The target was a HigA family addiction module antidote protein from Alphaproteobacteria.

Target sequence: MTRPATHPGEILSDELEVLGVTAAELARQLGVPANRVSQIIHGKRAVTGDTALRLGHWFGMNPQFWLNLQSAYDLRIARNAAGAEIDALPTREGAVQK

Starting minibinder: PDVDENGEETPAARRRRETRAMLAMVARLLPLGYRRMLEGIRAAVEAGESLEVAAERNMRFYREFADELLEAARQTIA

The predicted pose of the binder on its target:
Amino acid sequence: MTRPATHPGEILSDELEVLGVTAAELARQLGVPANRVSQIIHGKRAVTGDTALRLGHWFGMNPQFWLNLQSAYDLRIARNAAGAEIDALPTREGAVQK
Amino acid sequence: PDVDENGEETPAARRRRETRAMLAMVARLLPLGYRRMLEGIRAAVEAGESLEVAAERNMRFYREFADELLEAARQTIA
């Protein structure tokens, strides 16, 4: 299996495996729809601010950790899709100097 | 101190507790990722891939995983 950019759901899935907690049980504990955690774990749903707050509370962690993981994933996916095109665009400095 | 005049956890104490919990999670997940790297190499070689190719790919995947995990943690602490 080819390893893609790390989605926050992979981190969550790994930790739940260690803890022996199912996605469905976590969803109940977080007060979110039954499939919400499963969708995140499988990379089908991003971690939003709301979900980050619920996860932070449950894990006893700063919710920013989850948003930092999501931000890194989003940038990596975007760079893989359009990085070369973006690198070819002008910068403020280059556009202004001409 | 860990508690204020009302017996409530101080903001600084909360930050320390939350950082410890995050670092404990990271400490559990890095070895897990490393073991998966080794399993990936073994499986690829058994399927006929050269050791050099299998190792380079799986080691790169682990490094990427670890770097992303640690960077998220560093940004959270900063």

Binding was never measured; every structure and outcome here came from computational prediction.

Trial 1. Predicted affinity following L32F/L69N turned out far lower. Binder Leu32, in helix 1, had rested against target Asp14, and binder Leu69, in helix 2, against target Ile11 and Phe65. A polar asparagine probably suited that greasy pair poorly, but the variant could not be placed reliably, and neither edit could be blamed alone. The starting design remained the template, the best design so far.

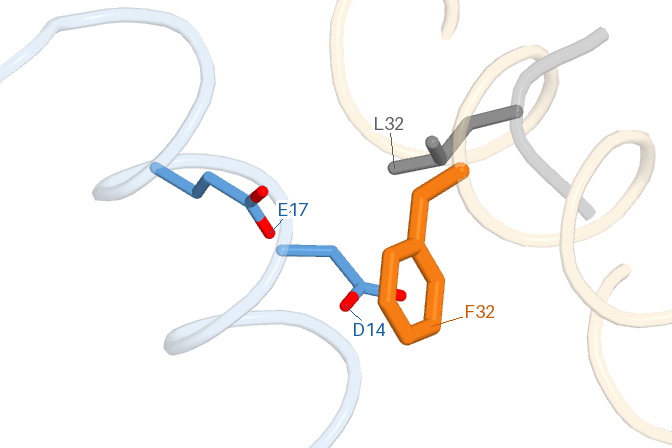
L32F laid onto the earlier pose near target Asp14 and Glu17, with the old side chain gray, the new one orange and target residues blue. Each close-up shows one of several predicted models, with close polar atoms joined by dashes; some don't hold up in repeat predictions, and the text doesn't count them.

Trial 2. E64Y/L69Y, when placed in the template, seemed unfavorable to predicted binding. Binder Glu64 had formed a salt bridge with target Arg76, whereas the neutral Tyr64 found no lasting partner. Binder Tyr69 still lay against target Ile11 and Phe65, but contacts elsewhere with target Thr2, Arg3 and Trp66 disappeared. The lost charge or the added bulk may have loosened the fit.

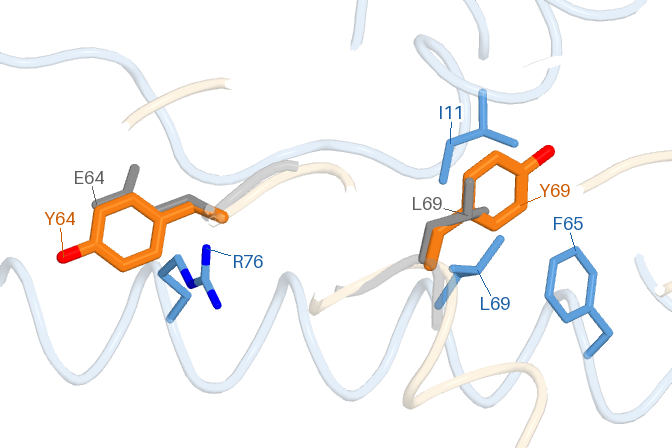
E64Y/L69Y with target Ile11, Phe65, Leu69 and Arg76.

Trial 3. When L29K/R36L/E68A was introduced, modelled binding was greatly weakened. Binder Leu29 had touched target Asp14, binder Arg36 had paired with target Asp14 and Glu17, and binder Glu68 had hydrogen-bonded to target Thr6 and paired with Arg76. No dependable pose emerged, plausibly because leucine and alanine could supply none of those polar side-chain links.

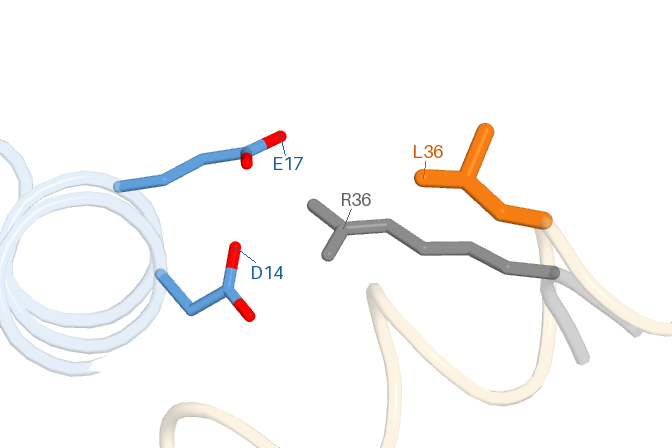
R36L laid onto the earlier pose beside target Asp14 and Glu17.

Trial 4. Computed binding after E64R/L69E/A72S deteriorated sharply. Binder Arg64 exchanged the bridge to target Arg76 for a hydrogen bond to Thr6, and sat near the like-charged target Arg3. Binder Glu69 kept target Ile11 but lost Phe65 and approached the acidic Asp14. Binder Ser72 added a hydrogen bond to the backbone of target Phe65, a gain that charge repulsion probably outweighed.

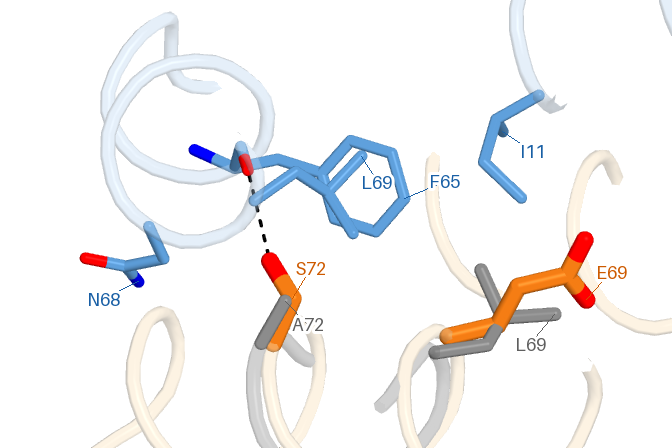
L69E/A72S with target Ile11, Phe65, Asn68 and Leu69.

Trial 5. In the prediction, A21M/F61D appeared neutral. Binder Ala21 had only grazed the target, while the longer Met21 reached its Gly60. Binder Phe61 had lain against target Thr2 and Arg3; Asp61 kept only Arg3, adding a backbone hydrogen bond. That arginine also gained a salt bridge to binder Glu68 and lost contact with binder Phe65. Gains and losses may have cancelled, and the edits were not kept.

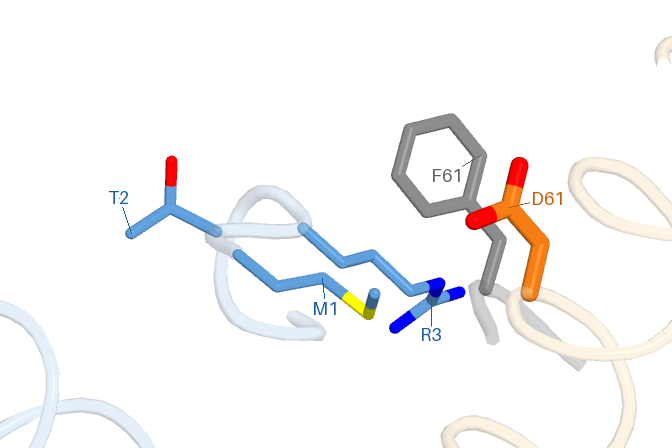
F61D with target Met1, Thr2 and Arg3.

Trial 6. Expected affinity following L29W/F61L/T76K turned out much lower, with no trustworthy placement. Tryptophan added bulk where binder Leu29 had met target Asp14, and leucine removed the ring beside target Thr2 and Arg3. Binder Thr76 had nestled against target Asn62 and Phe65 and hydrogen-bonded to Asn68, a close fit that a long, charged lysine seemed unlikely to reproduce.

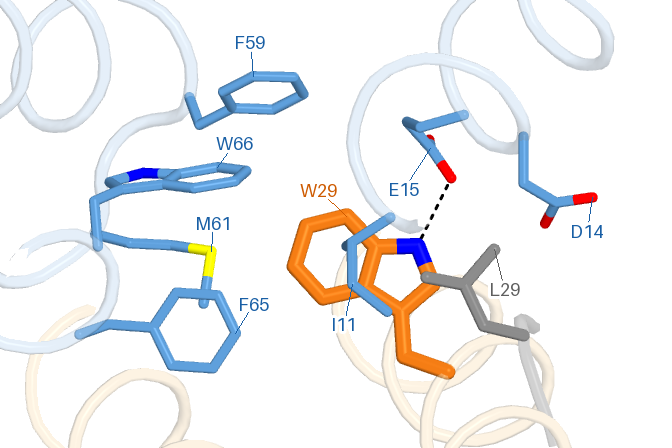
L29W with target Ile11, Asp14, Glu15, Phe59, Met61, Phe65 and Trp66.

Trial 7. R36K/E56R seemed favorable to predicted binding, and the variant became the template. Binder Lys36 preserved the salt bridges to target Asp14 and Glu17, so either positive side chain could serve that acidic pair. Binder position 56 had no lasting target contact before or after. Binder Met25 gained packing against target Phe65, but the contacts did not reveal which edit helped.

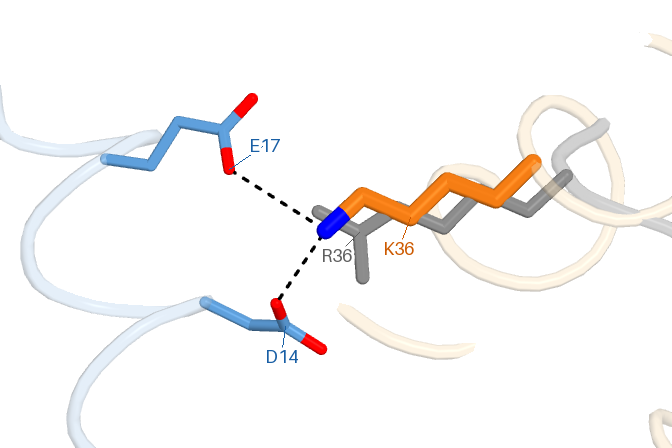
R36K with target Asp14 and Glu17.

Trial 8. When R60V/F61Y/L69V was introduced into the new template, modelled binding was weakened. Binder Val60 lost the arginine's hydrogen bond to the backbone of target Met1, and the ring at binder position 61 moved from target Arg3 to Pro4. Binder Val69, shorter than leucine, only brushed target Ile11 and Phe65, suggesting that this patch needed reach as well as hydrophobicity.

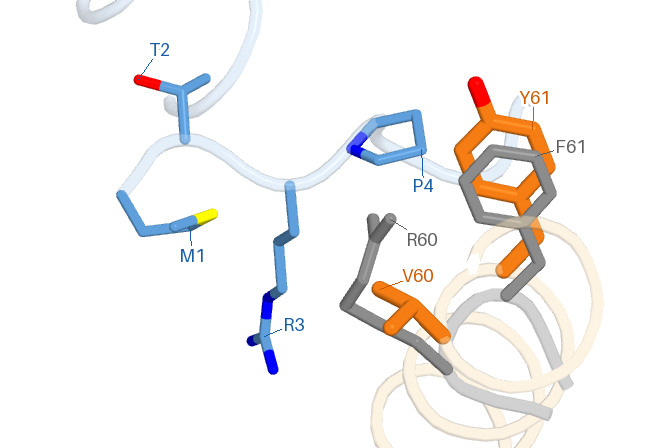
R60V/F61Y with target Met1, Thr2, Arg3 and Pro4.

Trial 9. Computed binding after K36H/R60F deteriorated severely, leaving the pose uncertain. Histidine, shorter and mostly uncharged, was probably a poor substitute for binder Lys36 beside target Asp14 and Glu17. A phenylalanine side chain also could not donate the hydrogen bond that binder Arg60 had made to target Met1.

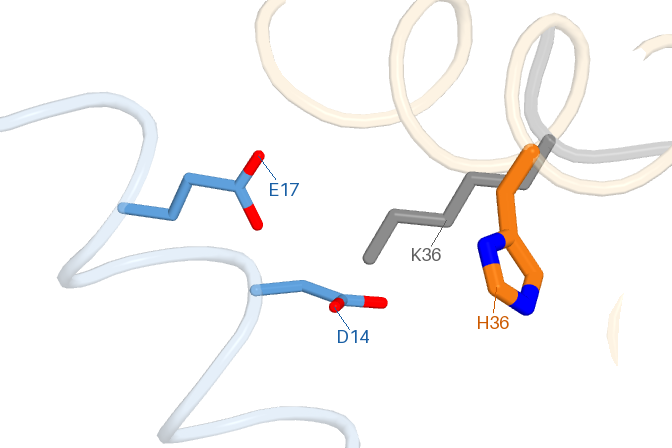
K36H laid onto the earlier pose beside target Asp14 and Glu17.

Trial 10. In the prediction, E64K/E68V/L69A appeared to compromise binding heavily. Binder position 64 left target Arg3 for Thr6, Ile11 and a salt bridge with Asp14. Binder Val68 lost the glutamate's links to target Thr6 and Arg76 and settled against Ile11 and Phe65, which binder Ala69 no longer reached. The new contacts apparently could not replace the old arrangement.

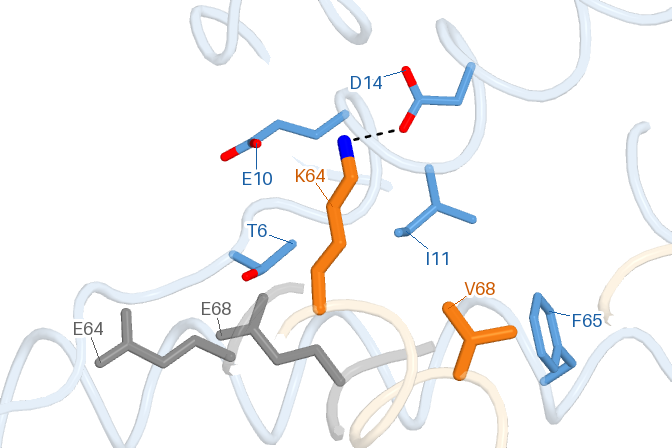
E64K/E68V with target Thr6, Glu10, Ile11, Asp14 and Phe65, the old binder laid onto the new pose.

Trial 11. Predicted affinity following M25W/A72F turned out far lower. Binder Met25 had fitted among target Glu15, Phe59, Met61, Phe65 and Trp66, and binder Ala72 against target Phe65, Asn68 and Leu69. Large, rigid rings may have overfilled either site, although there was no reliable pose to confirm this.

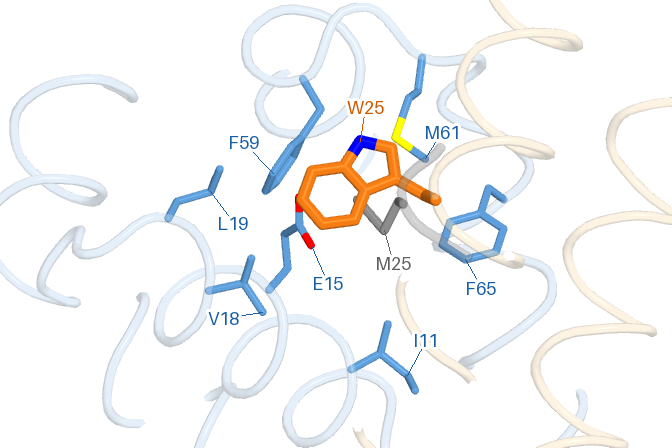
M25W laid onto the earlier pose among target residues including Glu15, Phe59, Met61 and Phe65.

Trial 12. A21H/L69Y seemed strongly unfavorable to modelled binding. Binder His21 made new hydrogen bonds to the backbones of target Phe59 and Gly60. Binder Tyr69 kept target Ile11 but traded target Phe65 for target Leu69. Meanwhile, binder Lys36 lost its bridge to target Glu17 and binder Glu68 a hydrogen bond to target Thr6, as though the larger residues had disturbed the seating of both helices.

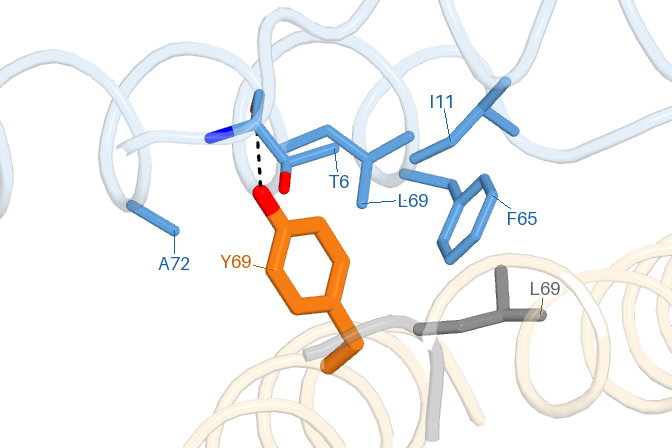
L69Y with target Thr6, Ile11, Phe65, Leu69 and Ala72.

Trial 13. When L51I/A72P was introduced, predicted binding was improved, and both edits joined the template. Binder position 51 stayed off the interface. Binder Pro72 kept the alanine's contacts with target Asn68 and Leu69, although it and binder Leu69 lost target Phe65. Binder Phe61 gained target Thr2, and binder Phe65 and Glu68 gained packing against target Thr6. Proline can bend a helix and may have reseated this one, but its effect was not isolated.

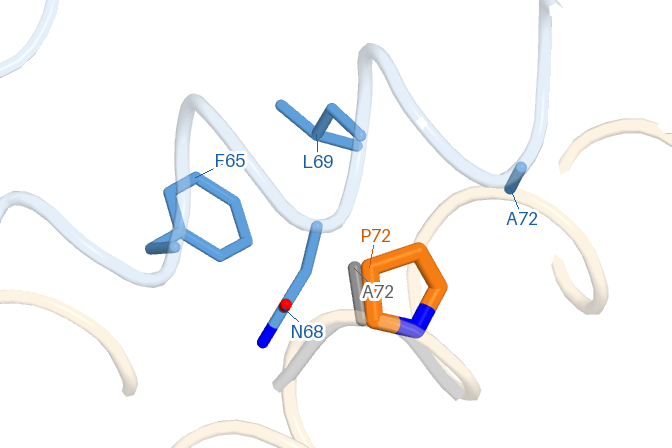
A72P with target Phe65, Asn68, Leu69 and Ala72.

Trial 14. Computed binding after R35I/E39A deteriorated markedly. Neither helix 1 position held a lasting target contact before or after, yet the binder shifted. Its Met25 lost target Phe59, its Arg60 lost target Met1, and its Phe61 lost target Thr2. The effect was presumably indirect, since the contacts did not explain the shift.

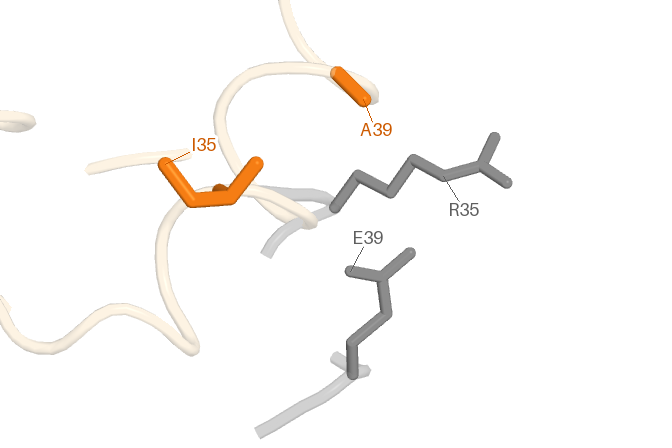
R35I/E39A, with the old binder laid onto the new pose and no target residue close enough to draw.

Trial 15. In the prediction, M25K/L29H/E64L appeared to compromise binding severely, and no credible pose remained. Lysine put a charge where binder Met25 had met the hydrophobic target Phe59, Met61 and Trp66, probably a costly burial. Histidine altered the shape that binder Leu29 had offered target Asp14 and Glu15, while a leucine side chain could not copy the hydrogen bond from binder Glu64 to the backbone of target Arg3.

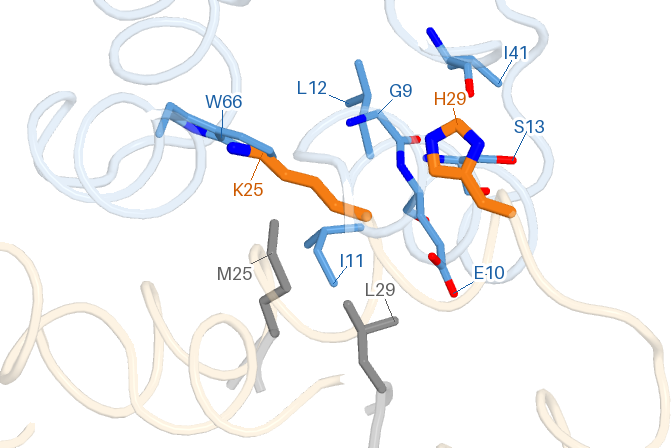
M25K/L29H laid onto the earlier pose near target residues including Glu10, Ile11, Leu12 and Trp66.

Trial 16. Expected affinity following D2P/E39A/E52R turned out higher, and the variant became the template. These binder positions lay in a loop, helix 1 and helix 2, respectively, and none engaged the target steadily before or after, so contacts did not explain the gain. E39A was tolerated here, hinting that the loss in trial 14 came from R35I or from that pairing.

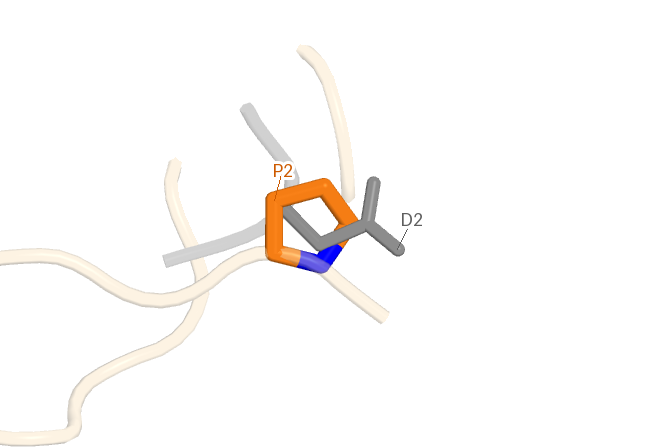
D2P, with no target residue close enough to draw.

Trial 17. A21L/L32F/F61L seemed highly unfavorable to predicted binding. Binder Leu21 reached target Gly60, and binder Phe32 spread from target Asp14 onto Glu17 and Val18, perhaps crowding binder Lys36, which lost its bridge to Glu17. Binder Leu61 gave up the ring's contacts with target Met1, Thr2 and Arg3, and binder Arg60 and Glu64 lost their hydrogen bonds to that segment. A new bridge from binder Glu68 to target Arg3 evidently did not compensate.

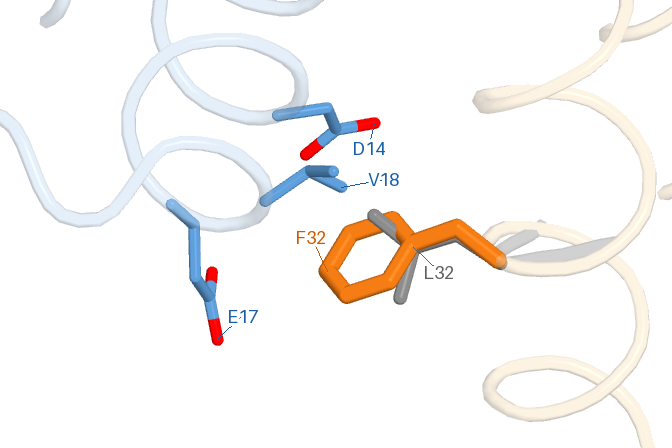
L32F with target Asp14, Glu17 and Val18.

The best design overall came from trial 16. It carried D2P/R36K/E39A/L51I/E52R/E56R/A72P, had a confidently modelled interface, and was predicted to bind far better than the start.

Final sequence: PPVDENGEETPAARRRRETRAMLAMVARLLPLGYRKMLAGIRAAVEAGESIRVAARRNMRFYREFADELLEPARQTIA

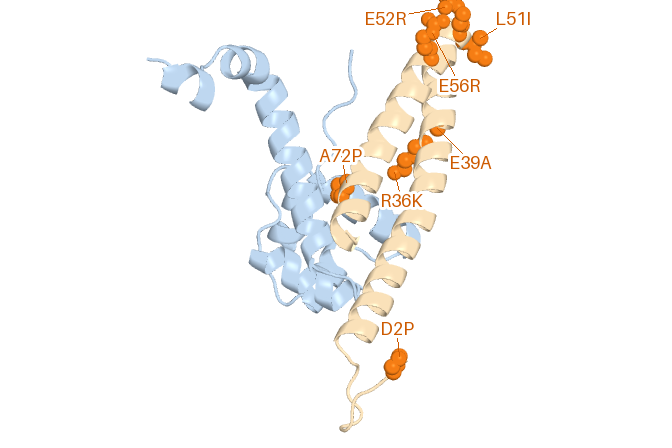
The final complex, with the target pale blue, the binder pale orange and side chains that differ from the start as orange spheres.

On binder helix 1, the predictions favored a flexible, hydrophobic Met25, with Met22 alongside, against the target patch around Met61 and Phe65. They also favored leucines at 29 and 32 and a positive residue at 36 facing target Asp14 and Glu17; binder Arg28, never varied, paired with target Glu15.

On helix 2, they favored Arg60, Phe61 and Glu64 along the target's N-terminal segment, an acidic Glu68 for target Thr6 and Arg76, and a leucine at 69 for target Ile11 and Phe65. Compact residues, Pro72 and Thr76, suited the surface around target Asn68. Because edits always came in groups, these preferences remained inferences. The predictions argued against charge in the hydrophobic patch, large rings at binder positions 25, 29, 32, 69 or 72, and trading established polar links for extra packing.